# Substitutions in an antibody Fv against a DUF6514 family protein

The target is a DUF6514 family protein from Eubacteriales, or possibly one domain of it.

Target sequence: MQYLYRPNECQMTFQEAGARQVYGIDCYRRDRKDAPPVAQYRDVSIDRGEMDRLADRCNRGQLDPLQLEDVILDAIL

Starting Fv, with each chain numbered sequentially: VH: EVQLQQSGPVLVKPGASVKISCKASGYTFRSKLMHWVRQSNGKSLEWIGRINPVSGTPSYKHNFKDKASLTVDKSSSTAYMELHSLTSEDSAVYYCARKQTRYWGQGTTLTVSS VL: QAVVTQESALTTSPGETVTLTCRSSTGAGITGGWVNWVQEKPDHLFTGLIAGYDYRAPGVPARFSGSLIGDKAALTITGAQTEDEAIYFCALYYNKQYVFGGGTKLTVL

Here is the predicted structure of the unmutated complex.
Amino acid sequence: MQYLYRPNECQMTFQEAGARQVYGIDCYRRDRKDAPPVAQYRDVSIDRGEMDRLADRCNRGQLDPLQLEDVILDAIL
Amino acid sequence: EVQLQQSGPVLVKPGASVKISCKASGYTFRSKLMHWVRQSNGKSLEWIGRINPVSGTPSYKHNFKDKASLTVDKSSSTAYMELHSLTSEDSAVYYCARKQTRYWGQGTTLTVSS
Amino acid sequence: QAVVTQESALTTSPGETVTLTCRSSTGAGITGGWVNWVQEKPDHLFTGLIAGYDYRAPGVPARFSGSLIGDKAALTITGAQTEDEAIYFCALYYNKQYVFGGGTKLTVL
Repeated sequence: MQYLYRPNECQMTFQEAGARQVYGIDCYRRDRKDAPPVAQYRDVSIDRGEMDRLADRCNRGQLDPLQLEDVILDAIL
Repeated sequence: EVQLQQSGPVLVKPGASVKISCKASGYTFRSKLMHWVRQSNGKSLEWIGRINPVSGTPSYKHNFKDKASLTVDKSSSTAYMELHSLTSEDSAVYYCARKQTRYWGQGTTLTVSS
Repeated sequence: QAVVTQESALTTSPGETVTLTCRSSTGAGITGGWVNWVQEKPDHLFTGLIAGYDYRAPGVPARFSGSLIGDKAALTITGAQTEDEAIYFCALYYNKQYVFGGGTKLTVL
């Protein structure tokens, strides 16, 4: 089945840095985009471009969402 | 610059155990996976396993489950691989690697000889 | 278990474009997984070139590019140079494991 990966963002408050935008990644079933994501990570990076590129690669290769956590741990950081 | 510095070469007899270290420097030892790979006869690469350095949780390729034990010491930013019940078939160069196999240690040559 | 197949050897000349390929015996993991490319130079010098099919690592020359073409991952060197003579491995990450191809020895004459 096909998946759609999209960056997400939220604002988080860090102890000494204050409020900042942080970025993560969502995975949806392509045929069920209105449904909740089948996988989600919210606090992955403060670099939006890094998450955009990760999502693009996940979409290009149609990453199985069961692999997403390891990809984040290995690929981004 | 990120560097992965491995322990030196090891010569042991069959049946022995050995512990190989991989120290990360030049970057904070974070929640990044550390992978272990071996290269036999200067050619093929075999993935052995990986460890999450925050949780200390390892995962192994099936044929290495009883051969290798992966651990980390967060205070020294060092990962370890212990290899058990060594035979001559385990003679190889062993590498640590991280960040999508971008960074590699210099390798640790293991020779198992009677 | 997947077997990852690469050309065993390729020969090119300085300035030429060469493409190395990487294929999985089961098809699994070329899609649905994650493909990296690694360079081995003499004295066991391993360096990652490409991550996640096409992301060139910082510091890697722009002549290296990665792509996904159907059921194959590809590494293209556009304008090969003599220092590109090396062994190139694809690393397939699927089902929480890496599987490496046998490596392609690239000769630049």

All structures and changes in binding described here are computed predictions, and none has been checked by experiment.

## VH S31R

The VH S31R mutant ranks about level with the starting design, which remains the current lead. In CDR-H1, VH S31 only grazes target L73, whereas the longer arginine lies against L77, the target's C-terminal residue. The gain from such a peripheral contact may be offset by the cost of immobilizing a flexible side chain.

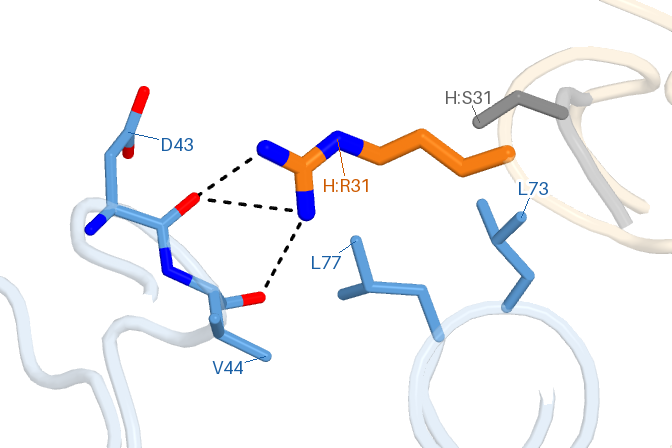
VH S31R near target D43, V44, L73 and L77, with the old side chain in gray, the new one in orange and target residues in blue. In every panel, a dashed line is a polar contact in that particular model; the discussion ignores those that don't recur across predictions.

## VH Q100E

VH Q100E is expected to enhance affinity, and the mutant becomes the current lead. The original CDR-H3 glutamine rests against target D74 and A75 and hydrogen-bonds to D74 through its backbone. Glutamate keeps the packing and adds a salt bridge to target R57. Since the two side chains have nearly the same shape, the likely source of the gain is a negative charge placed within reach of the arginine.

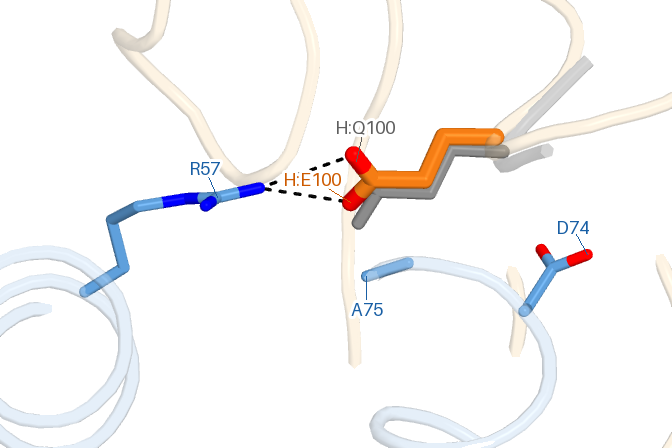
VH Q100E with target R57, D74 and A75.

## VL K96R

With VL K96R, the modelled interaction is essentially unchanged, and the substitution is not kept. In the current lead, this CDR-L3 lysine lies against target D70. The arginine mutant instead makes a hydrogen bond from its backbone to target Q67. Neither side chain forms a salt bridge with D70, which suggests that positive charge is poorly used here despite the nearby acid.

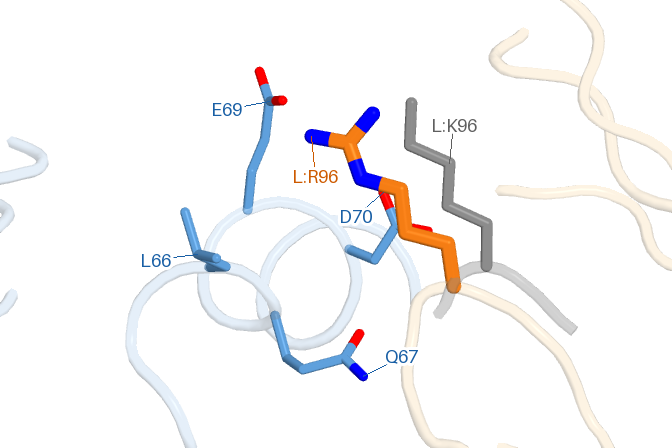
VL K96R with target L66, Q67, E69 and D70.

## VL G52L

The VL G52L mutant is a poorer predicted binder than the current lead. The CDR-L2 glycine makes only slight contact with target R57, while leucine presses against both R57 and A75. VL W34 gains contact with target D70 but loses its packing on L54 and R57, and the salt bridge from VH E100 to R57 disappears. The leucine appears to take up space that lets R57 engage other partners, so its new contacts come at the expense of more useful ones.

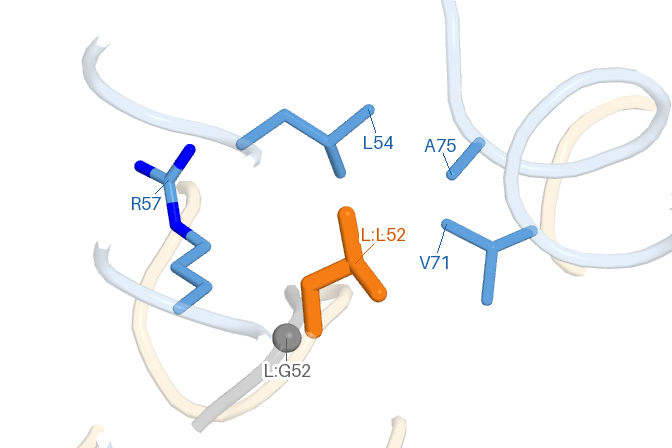
VL G52L with target L54, R57, V71 and A75.

## VL G32D

VL G32D is computed to be strongly unfavorable. In CDR-L1, VL G32 forms backbone-to-backbone hydrogen bonds with target G61, Q62 and D64, where a helix gives way to a loop. Aspartate loses these bonds and merely brushes target D64 and Q67; a new contact between VL W34 and target L63 does not compensate. Pairing two backbones requires a close approach and suitable backbone angles, and glycine probably permits both.

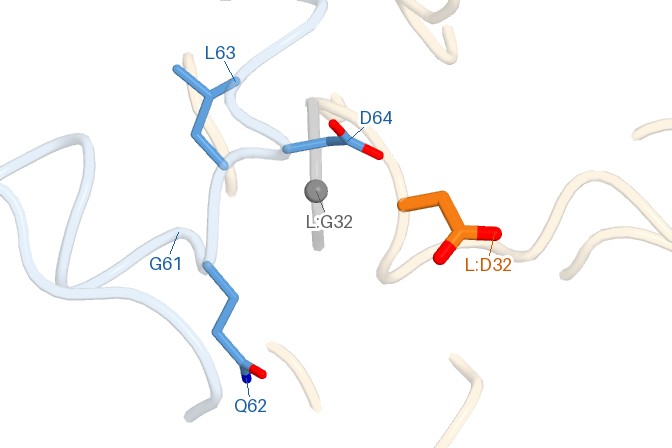
VL G32D with target G61, Q62, L63 and D64.

## VL G52R

The VL G52R mutant ranks far worse than the current lead. The glycine's light touch on target R57 cannot be compared with new contacts, because the mutant has no reliably predicted binding mode. Crowding is a plausible cause, as it is for leucine, and arginine would also bring a positive charge close to R57.

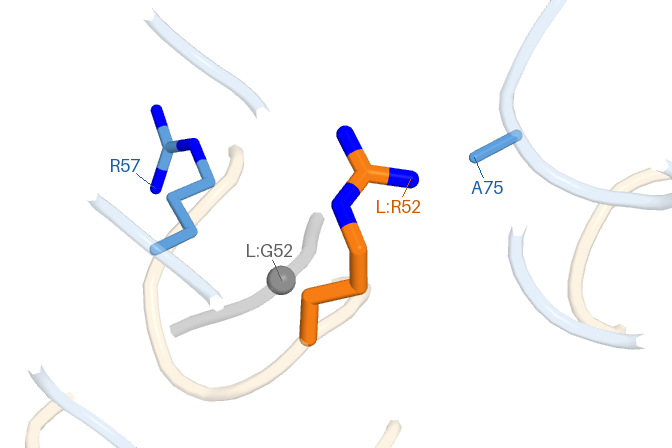
VL G52R with target R57 and A75.

## VH S31L

VH S31L is expected to reduce affinity. In the current lead, the serine is in marginal contact with target L73 and L77, and leucine retains only a glancing contact with L77. Nearby nonpolar residues do not guarantee that a hydrophobic side chain can pack against them. These small differences do not clearly explain why leucine fares worse while arginine is tolerated.

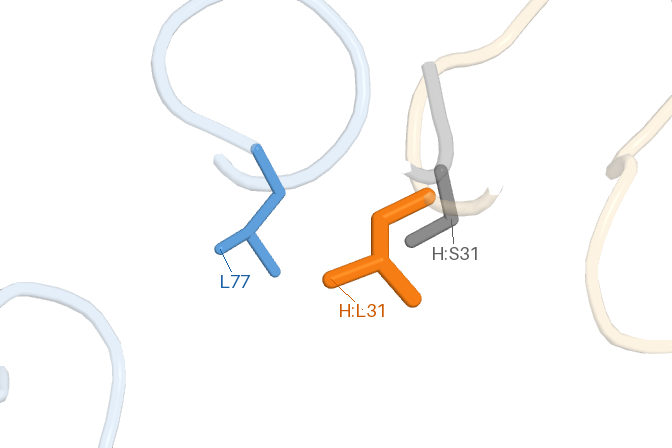
VH S31L with target L77.

## VH H35F

The modelled interaction gets weaker with VH H35F. The CDR-H1 histidine hydrogen-bonds to target D74, on the target's last helix. Phenylalanine still touches D74, but its ring has no hydrogen-bond donor. A carboxylate shielded from water generally needs polar partners, so the loss probably comes from covering D74 without satisfying it.

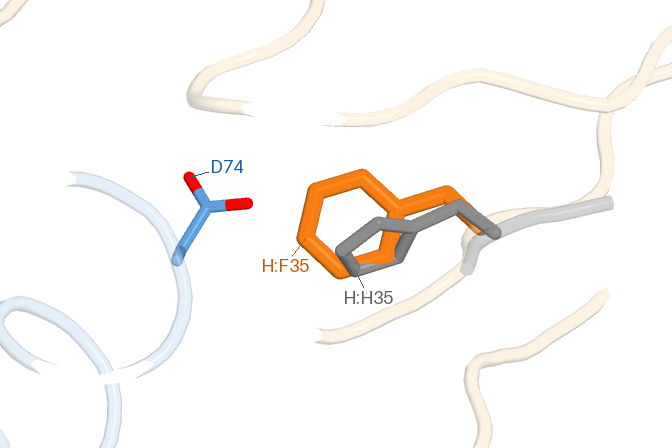
VH H35F with target D74.

## VL Y53F

The VL Y53F mutant ranks worse than the current lead. Tyrosine and phenylalanine at this CDR-L2 position both lie against target G61, where the lack of a side chain lets a ring approach the helix backbone. The substitution removes only the hydroxyl group, and the contacts do not reveal why that matters.

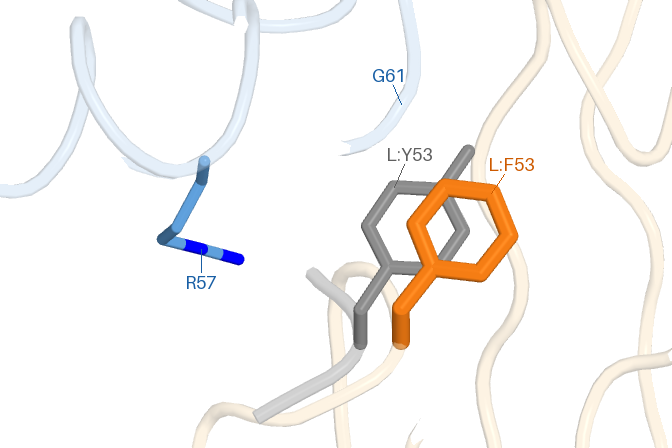
VL Y53F with target R57 and G61.

## VL Y55F

VL Y55F is computed to be unfavorable. This CDR-L2 tyrosine packs against target R53 and R57, which lie one helical turn apart. Phenylalanine keeps the contact with R57 but loses R53. Tyrosine often pairs well with arginine because it combines an aromatic face with a polar tip, and that extra reach may be what lets it span both residues.

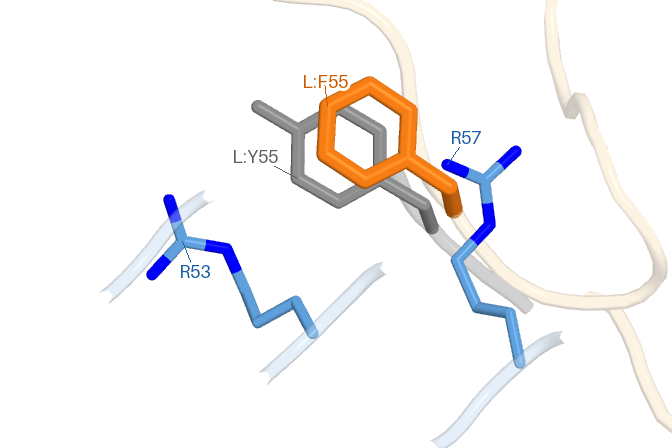
VL Y55F with target R53 and R57.

## VH L33A

Shortening the side chain in VH L33A gives a poorer predicted binder. The CDR-H1 leucine covers target L73 and D74, whereas alanine reaches only L73. VH R50 picks up some packing against target D70, evidently too little to make up the difference. Leucine probably supplies the nonpolar bulk needed to fill the space beside this helix.

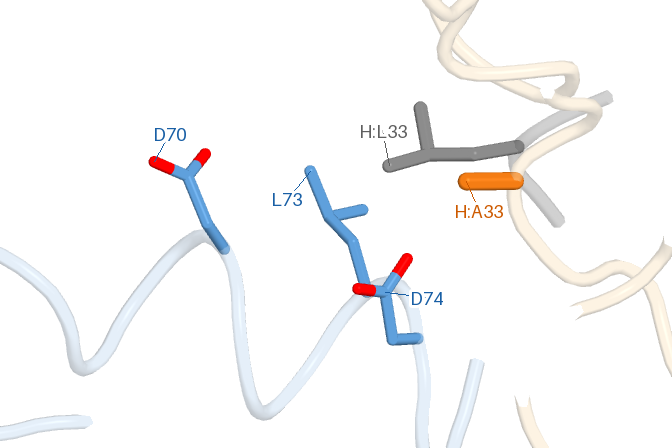
VH L33A with target D70, L73 and D74.

## VL G32N

VL G32N is expected to reduce affinity sharply. The glycine pairs with the backbone of target G61, Q62 and D64, but the asparagine mutant cannot be placed on the target with confidence. Asparagine is uncharged, so repulsion from target D64 cannot account for both this result and that of aspartate. The simpler inference is that the site has little room for a side chain.

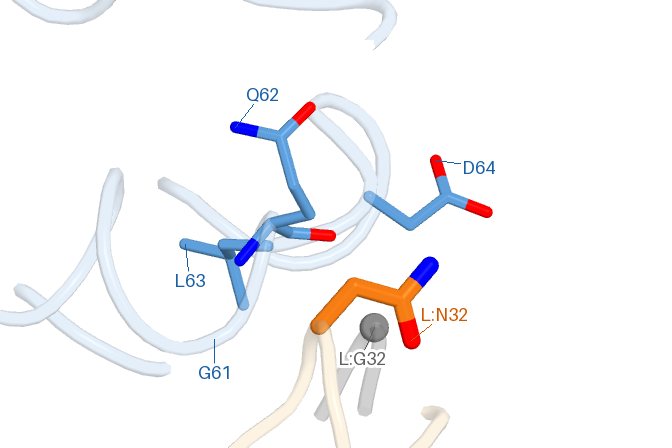
VL G32N, with the mutant superimposed on the current lead's pose, near target G61, Q62, L63 and D64.

## VH E100Y

The modelled interaction gets much weaker with VH E100Y. Tyrosine packs against target D74 and A75, as glutamate does, but gives up the salt bridge to R57. This agrees with the earlier comparison of glutamine and glutamate, in which charge appears to matter. The bulky ring may also fit poorly, although the contacts do not establish that.

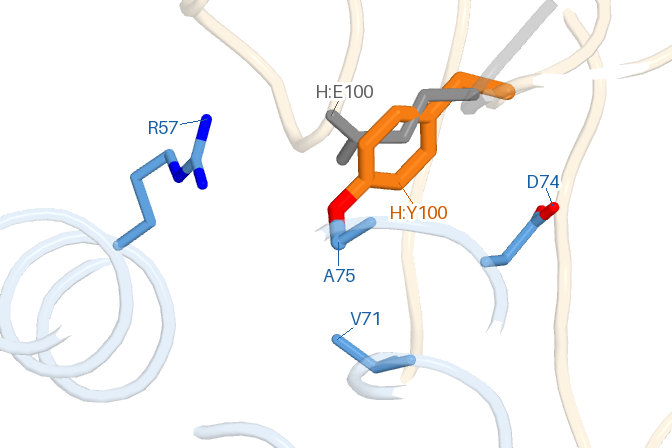
VH E100Y with target R57, V71, D74 and A75.

## VL K96S

The VL K96S mutant is a better predicted binder and becomes the current lead, carrying VH Q100E with it. Where lysine simply rests against target D70, serine hydrogen-bonds to it through both backbone and side chain. Neighboring VL N95 also gains a hydrogen bond to target Q67. A short hydroxyl-bearing side chain seems to let CDR-L3 present its donors to the carboxylate in a way that lysine and arginine do not. Here, geometry apparently counts for more than opposite charge.

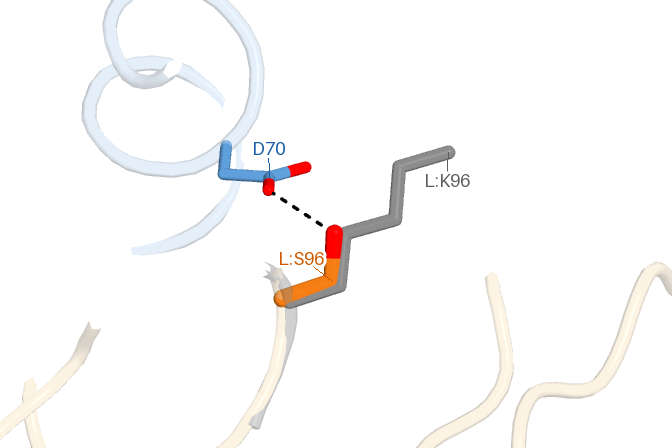
VL K96S with target D70.

## VH V54N

VH V54N ranks worse than the new lead. Neither valine nor asparagine at this CDR-H2 position has a persistent contact with the target. The differences lie elsewhere: VH H35 loses packing on target D74, VL Y55 loses packing on R53, and VL N95 loses its side-chain hydrogen bond to Q67. A small shift of the whole Fv could produce such scattered losses, but the link to the substitution is uncertain.

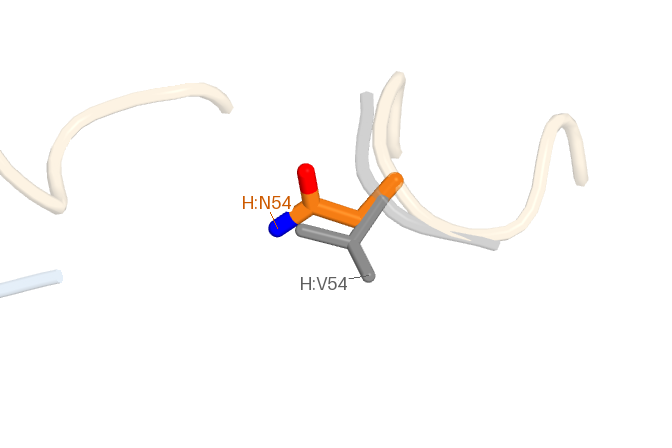
VH V54N, with no target residue close enough to be drawn.

## VL I30V

VL I30V is computed to be highly unfavorable, although it removes only a methylene group. Neither residue at this CDR-L1 position makes lasting contact with the target. VH E100 gains packing on target D74, but VL D54 and Y55 lose packing on R60 and R53, respectively, and VL S96 loses its backbone hydrogen bond to D70. The isoleucine may brace the loop that carries VL G32, though the contacts alone do not explain so large an effect.

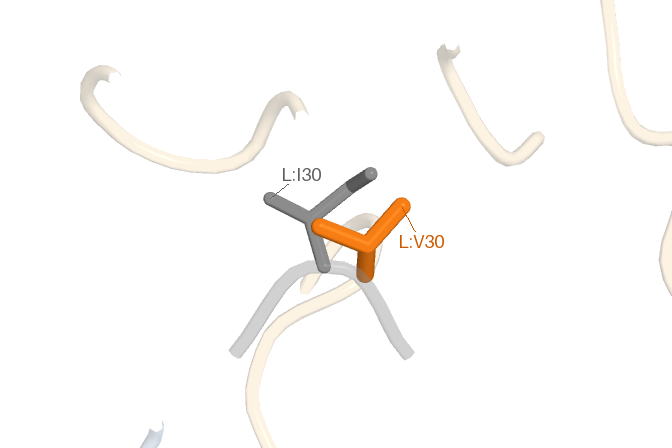
VL I30V, with no target residue near enough to appear.

## VL G29N

The VL G29N mutant is a much poorer predicted binder. This CDR-L1 position also lacks steady target contact before and after substitution. However, nearby VL G32 loses its backbone hydrogen bond with target Q62, while VH H35 and VL D54 lose packing on target D74 and R60, respectively. Glycine may allow a loop conformation that holds VL G32 in register with the target.

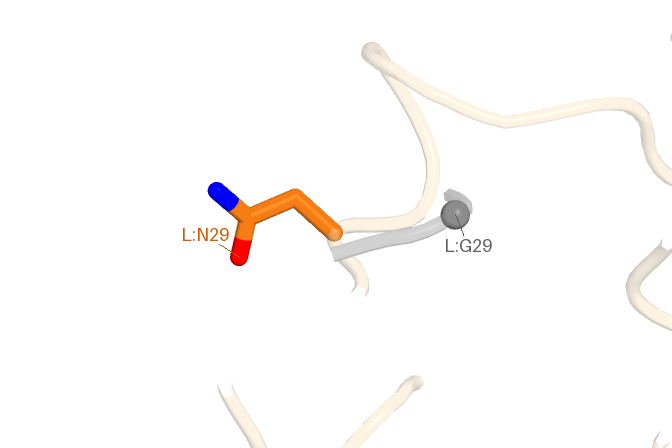
VL G29N, with the previous binder superimposed on the mutant's pose and no target residue close enough to be drawn.

## VH E100Q

Restoring glutamine with VH E100Q makes the modelled interaction much weaker, so glutamate is retained. Glutamine preserves the backbone hydrogen bonds to target D74 and packs on D74 and A75, but the salt bridge to R57 is gone. VL Y93 gains a hydrogen bond to target D70, while VH H35 loses packing on D74, VL Y94 loses packing on Q67, and VL N95 loses its side-chain bond to Q67. Glutamate thus outranks glutamine with either lysine or serine at VL position 96, supporting the inference that its charge is what matters.

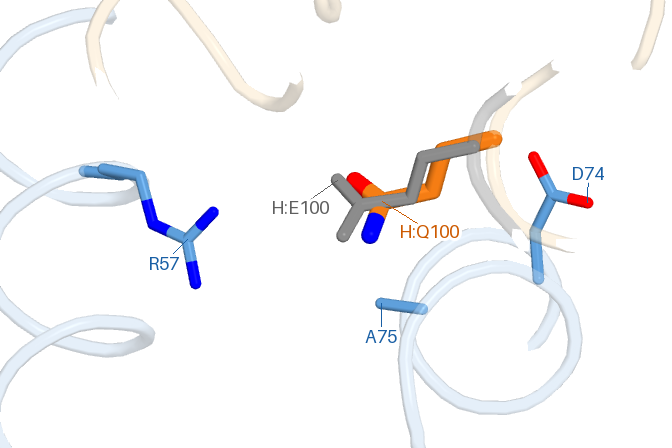
VH E100Q with target R57, D74 and A75.

## The final design

The best design overall is VH Q100E/VL K96S. It is a far better predicted binder than the starting Fv, and its interface is modelled with moderate confidence.

Final sequences: VH: EVQLQQSGPVLVKPGASVKISCKASGYTFRSKLMHWVRQSNGKSLEWIGRINPVSGTPSYKHNFKDKASLTVDKSSSTAYMELHSLTSEDSAVYYCARKETRYWGQGTTLTVSS VL: QAVVTQESALTTSPGETVTLTCRSSTGAGITGGWVNWVQEKPDHLFTGLIAGYDYRAPGVPARFSGSLIGDKAALTITGAQTEDEAIYFCALYYNSQYVFGGGTKLTVL

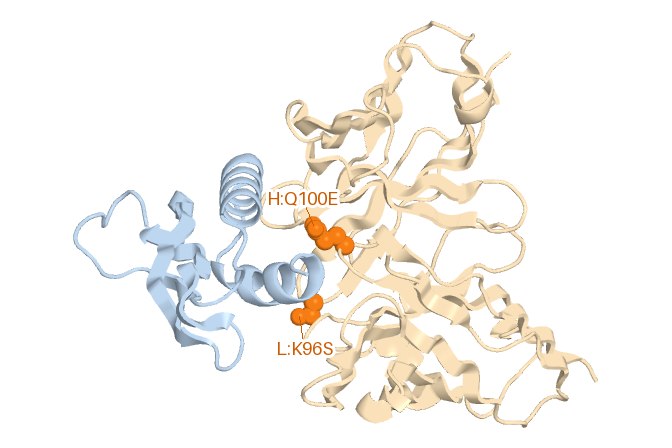
The whole final complex, with the target in pale blue, the binder in pale orange and side chains that differ from the start as orange spheres.

## What this target wants from a binder

The predictions favor a binder that complements both a basic helix, bearing target R53, R57 and R60, and the acidic D70 and D74 on the following helix. On the basic side, they favor glutamate at VH 100 to pair with R57, and tyrosines at VL 53 and VL 55 to cover G61 and the R53/R57 pair. On the acidic side, they favor well-placed hydrogen-bond donors: serine at VL 96 for D70 and histidine at VH 35 for D74. Leucine at VH 33 adds nonpolar packing against target L73.

Other contacts contribute to the model but are not tested by substitution. VL W34 lies against target L54, R57, C58 and V71, VL D54 forms a salt bridge with R60, and VH R50 forms one with D70. VL Y98 and N95 hydrogen-bond to target D74 and Q67, respectively.

The predictions also favor glycine at VL 32, where the two backbones pair, and at VL 52, where added bulk appears to crowd target R57. They argue against neutralizing VH E100, replacing VH H35 or the CDR-L2 tyrosines with phenylalanine, and shortening VH L33. At VH 31, arginine brings no predicted gain and leucine brings a loss. Finally, VL G29, VL I30 and VH V54 are best kept, since substitutions there weaken the modelled interaction even without steady contact with the target.